The target was an archaeal Holliday junction resolvase, an enzyme that cuts four-way DNA junctions. The binding site was a largely helical surface where hydrophobic side chains lay among lysines and arginines.

Target sequence: MEIAANGTVYERELKLILAGNDDKLGKIGWIREDIKKRIKSKPFLVVRAAGSHGFDIIIIRQDLSIPIEIKSSKERTLNFSSSSHRSQDQAEEYVEMISKTGVMPLYAYRLKSVNGDPWRVFTFDSEYEGKYRMFAKIIPKLEVTRSGAYMMKWEKGLQLTSLLEYLF

The starting binder was an 83-residue miniprotein: QEEEEEEEESEEELLRFLRLILSEAEVAEEISESEEELEEGLEKLAEILKEVAEENPSFAEIIKKHGKGKSIHQRLYELYLRQ

This is the structural model for those sequences.
């Protein structure tokens, strides 16, 4: 709850990067210039999915569409059950939706106050068989605790810059 | 002419994928807390390399040519060969 306002700022940051916004990309020092040019030439359409079931944003391109859930924290570890079960309940709902649709989902974890790329990405085990299935195989999966809760350790995620270099 | 350009892009896509795997091997080396954890991580990457090489015949040569630049890459390559 307390990170909702910060989550909005980070949601906008990720949205503008993936949409190829020139002003936003120009202010980011942790993305190589050649990657920025490629993003601007082949951006995603980014749609907010707030107010219903599902992920925070959906990114859409002819060759690939990805629902993305955004988490931000000062902490380097997020347990989906630690403060409430809302994140855990969402994740379990997402697993069922993914099994029905075959999409490749992402969790985008933004760590506050870091040097360099502050974003790491994770996914679920999915049955994605599309054009980017090689990429889907390598994205780190959410870990499961002994009690069955999902968790993410920021440093174990795939760097956003690696994702950008692969998809653009 | 056009076919050659498409083949170069396909090779370029496989090279991008290989660079991603090699980067993940370097991360695994940096963050693993034990030799057992590192070995397990590298074995998972090796399995992925094998699967992609089975689906893309040219990838085996790309791995051999470009995938041995650092000691951790050579270690991954040896695991890949044992798959």

All structures and binding effects here were computed, and only experiments could confirm them. Each step mutated the best binder so far, the parent sequence.

The first step was E24->K in binder helix 1, where the glutamate lay against target I138 and L158. Predicted affinity fell, and no reliable pose emerged. Reversing the charge near a lysine-rich surface may have introduced repulsion.

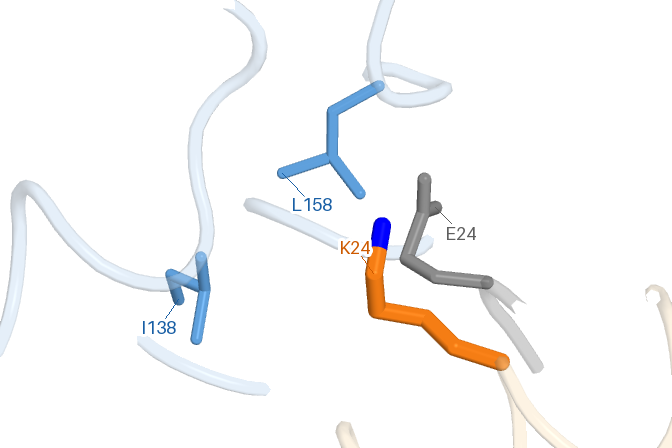
E24->K beside target I138 and L158, with the old side chain gray, the new one orange and target residues blue. These views use one predicted model apiece and draw its polar contacts as dashes; some don't hold up in repeat predictions, and the text doesn't count them.

F17->Y altered a helix 1 ring resting on target M134 and Y166. Modelled affinity was essentially conserved, and the parent stayed. The tyrosine kept both neighbors, reached I138 and hydrogen-bonded to the M134 backbone, but lost packing at binder L20, I21 and I31 may have offset those gains.

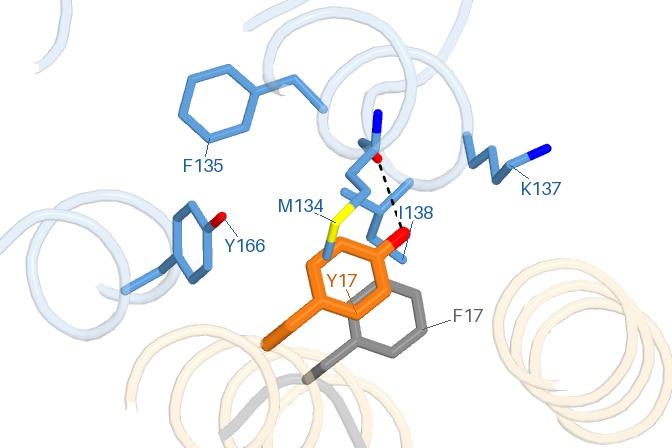
F17->Y among target M134, F135, K137, I138 and Y166.

R16->W/E51->D replaced a helix 1 arginine near the like-charged target R38 and a helix 2 glutamate salt-bridged to target K137. The prediction was for weaker binding, with no trustworthy pose. The tryptophan may have been too bulky, or the aspartate too short.

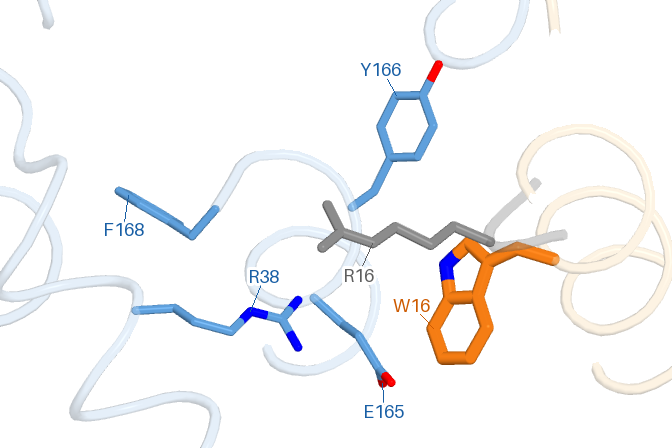
R16->W near target R38, E165, Y166 and F168.

L14->N put a small polar residue in helix 1 where leucine had touched target M134. This variant beat the parent on predicted affinity and replaced it. The asparagine made no lasting target contact, but binder L20 gained target S162, I48 gained I138 and E51 paired with R133, while E24 lost I138. The benefit was probably indirect, through a resettling of the helices.

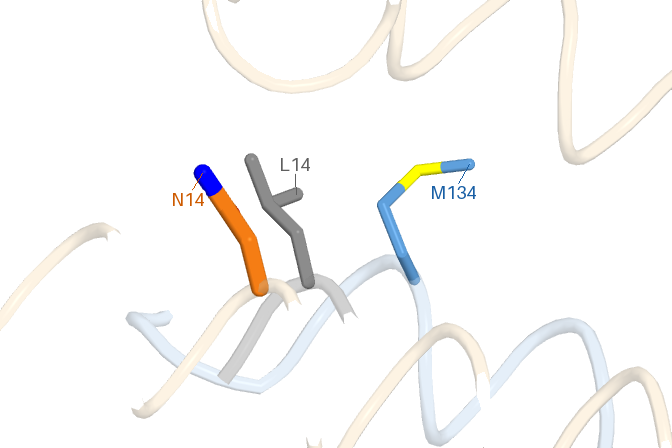
L14->N beside target M134.

Next came E13->Y/E24->W in helix 1, where E13 grazed target K131 and Y166, and E24 rested on L158. Computed affinity dropped sharply, and the binder could not be placed with confidence. Trading acids for large rings may have cost both charge complementarity and fit.

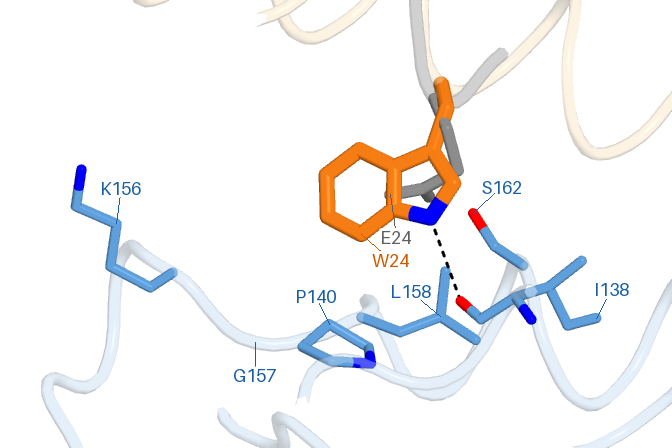
E24->W near target I138, P140, K156, G157, L158 and S162.

E9->Y changed a loop residue that had no stable contact with the target. Predicted affinity improved, and the mutation was carried forward. The tyrosine lay against target K131 and hydrogen-bonded to its backbone, while binder E8 took over from E51 in pairing with R133. A ring suits the aliphatic stem of a lysine, and this one probably anchored the loop.

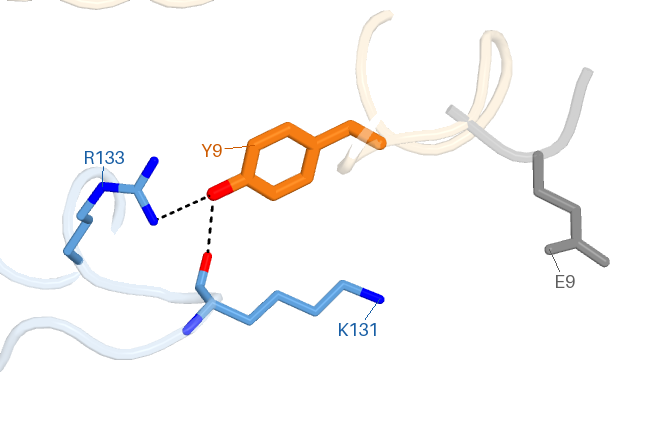
E9->Y by target K131 and R133, with the old binder laid onto the new pose.

In S23->H/I31->E, both in helix 1, the serine had only brushed target S162, while the isoleucine packed against K156. Modelled binding was compromised. H23 just reached target Q159 and S162, and E31 skimmed the like-charged E155 without pairing with K156. Lost hydrophobic packing was a plausible cause, though the mutations were not separated.

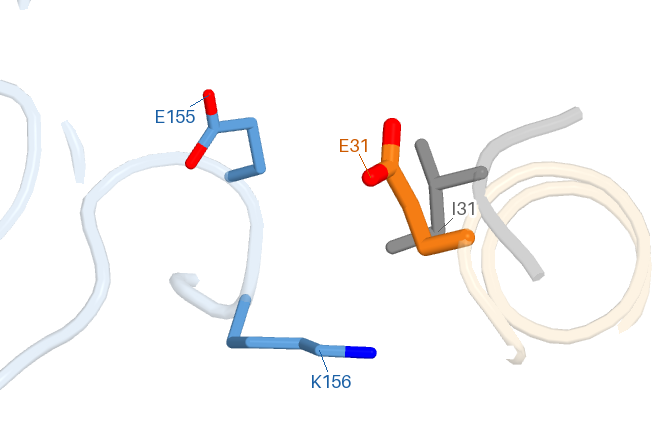
I31->E beside target E155 and K156.

E13->Q/S23->Y took an acid now salt-bridged to target K131 and the same serine near S162. The variant lost heavily to the parent on predicted affinity. Y23 packed against target Q159 and hydrogen-bonded to it, but Q13 made only a glancing contact with Y166. The missing salt bridge may have outweighed the gain, or the tyrosine may have carried its own cost.

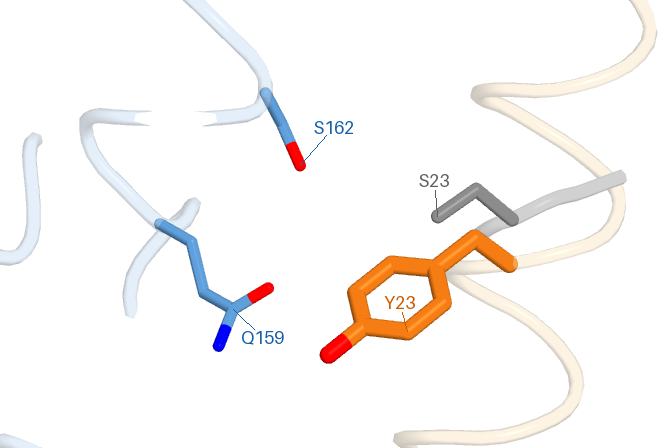
S23->Y beside target Q159 and S162.

E13->N/I21->Y changed that salt-bridging acid along with a helix 1 isoleucine seated on target I138. Expected affinity was far lower, and no dependable pose was found. Asparagine could not supply the charge, and tyrosine may have crowded the hydrophobic center.

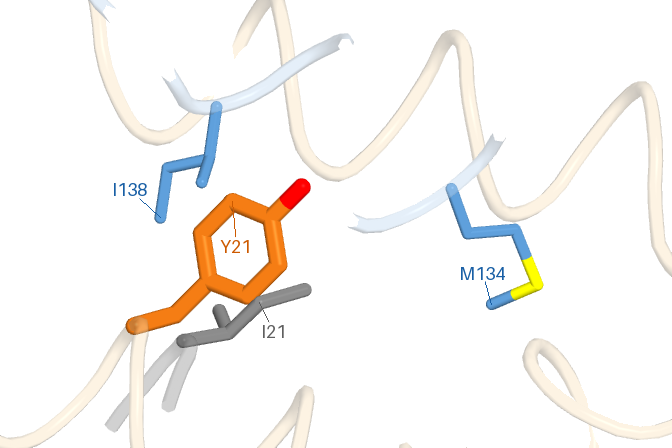
I21->Y near target M134 and I138.

R16->F/F17->G replaced adjacent helix 1 residues. R16, still near target R38, lay on Y166 and hydrogen-bonded to the F168 backbone, while F17 covered M134, I138 and Y166. Predicted affinity suffered badly, and the pose became uncertain. Glycine would leave a cavity and weaken the helix, and phenylalanine could not reproduce the arginine's hydrogen bond, so either might have been responsible.

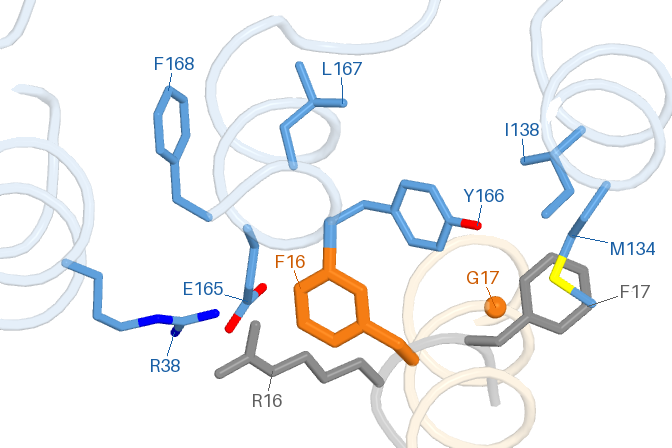
R16->F/F17->G amid target R38, M134, I138, E165, Y166, L167 and F168.

I31->S shortened the side chain that packed against target K156. The computed result was a large loss of affinity. Serine held no target contact, binder E37 lost its salt bridge to K156, and E51 lost packing on M134 and K137, despite some gains elsewhere. The isoleucine probably helped seat this end of the binder, consistent with the result for S23->H/I31->E.

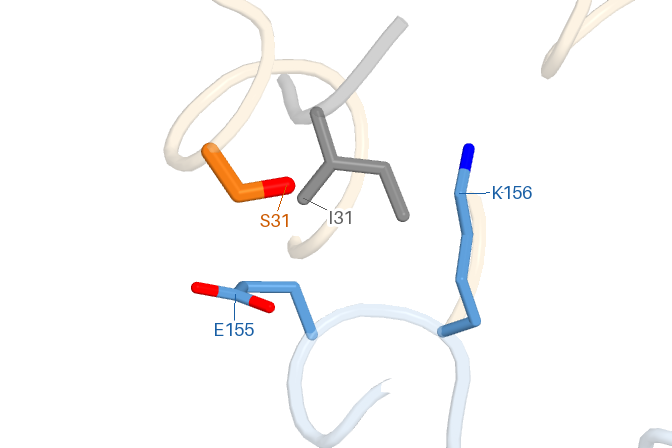
I31->S beside target E155 and K156.

V27->Q lengthened a helix 1 residue that scarcely reached target Q159. It roughly tied with the parent on predicted affinity and was not kept. Glutamine hydrogen-bonded to Q159 and to the backbone of target E155 and G157, but such bonds may only have repaid the cost of displacing water.

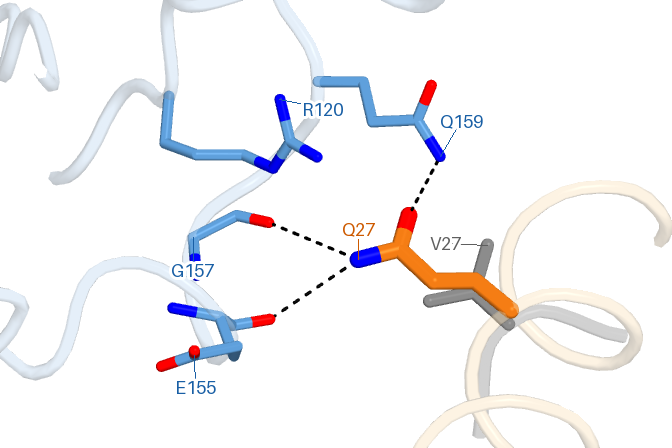
V27->Q near target R120, E155, G157 and Q159.

E51->Y replaced the helix 2 glutamate that packed on target M134 and K137 and formed a salt bridge with the latter. Modelled affinity declined. The ring still touched K137, but the ion pair and the M134 contact were gone. Together with the earlier aspartate variant, this suggested a need for both charge and reach.

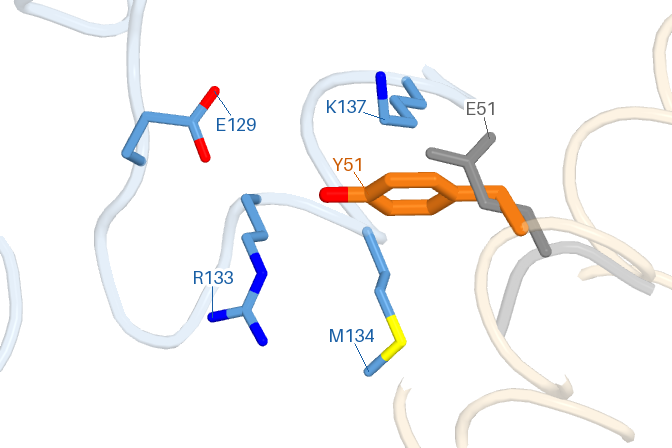
E51->Y among target E129, R133, M134 and K137.

L22->F enlarged a helix 1 residue with no persistent target contact. Predicted binding was weakened. The phenylalanine did not engage the target either, yet binder E37 lost target K156 and E51 lost M134, while Y9 gained M134. The ring may have disturbed the binder's own packing.

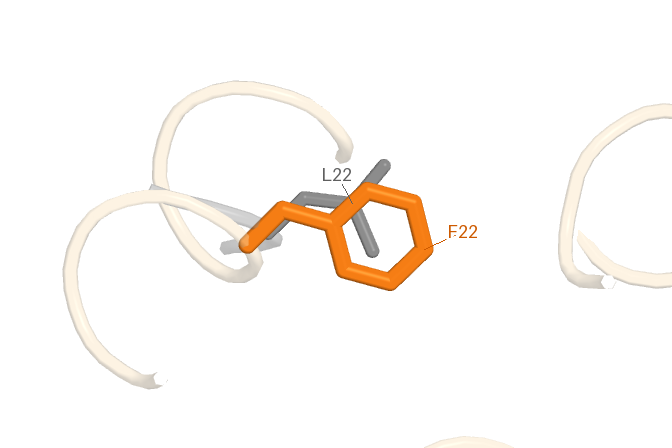
L22->F, with no target residue close enough to be drawn.

Y9->E/E37->L reverted the loop tyrosine bound to target K131 and removed the helix 2 acid paired with K156. Expected affinity fell steeply. Neither new residue held the target, and binder E8 and I31 lost R133 and K156, respectively. Undoing E9->Y probably explained part of this, leaving the share of E37->L unknown.

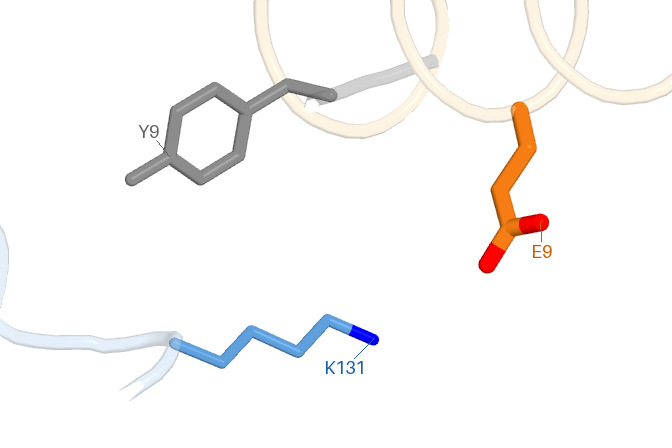
Y9->E by target K131, with the old binder laid onto the new pose.

V52->T/G67->S changed a helix 2 valine packed on target M134 and a loop glycine with no steady target contact. The pair outdid the parent on predicted affinity and was kept. T52 only brushed M134, and S67 remained unengaged. Binder E55 gained packing on M134, while K44 approached the like-charged target K141. These contacts did not clearly explain the gain, and neither mutation was tested alone.

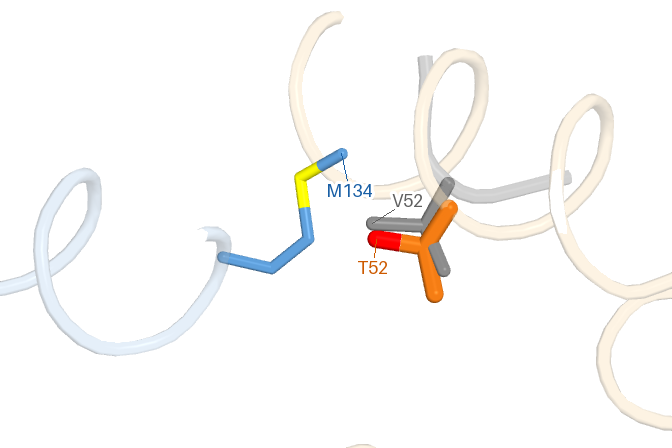
V52->T beside target M134.

The best design carried E9->Y/L14->N/V52->T/G67->S. Its interface was modelled with confidence, and its predicted affinity was far better than that of the starting binder.

Final sequence: QEEEEEEEYSEEENLRFLRLILSEAEVAEEISESEEELEEGLEKLAEILKETAEENPSFAEIIKKHSKGKSIHQRLYELYLRQ

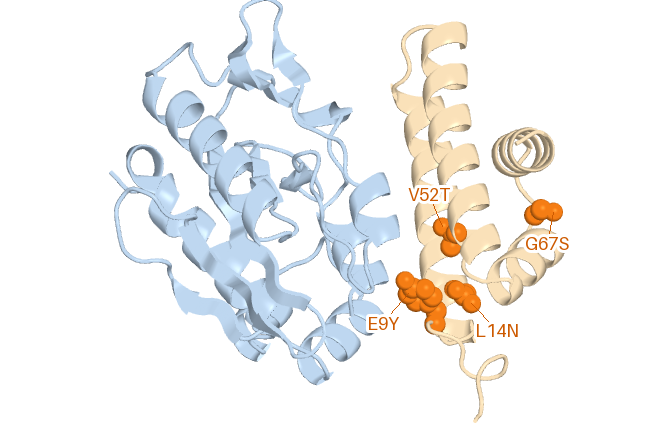
The final complex, with the target pale blue, the binder pale orange and side chains that differ from the start as orange spheres.

Overall, the predictions favored a hydrophobic center bordered by acids. Binder F17, L20, I21 and I48 together covered target M134, F135, I138 and Y166, with tyrosine tolerated at 17. On the flanks, they favored an aromatic at 9 against target K131 and a hydrophobic side chain at 31 against K156. Binder glutamates paired with the basic rim: E13 with target K131, E8 and E55 with R133, E51 with K137, and E37 with K156. Of these, only E51 was replaced on its own, although every variant lacking E13 fared much worse. The models also favored retaining binder E24 and, less certainly, R16. Near target M134, they preferred asparagine to leucine at binder position 14 and accepted threonine at 52.

The predictions argued against neutralizing or reversing the interface acids, shrinking I31, or adding bulk at 22. Extra hydrogen bonds from positions 17 and 27 brought no predicted advantage, so a new contact was best judged alongside what happened across the rest of the interface.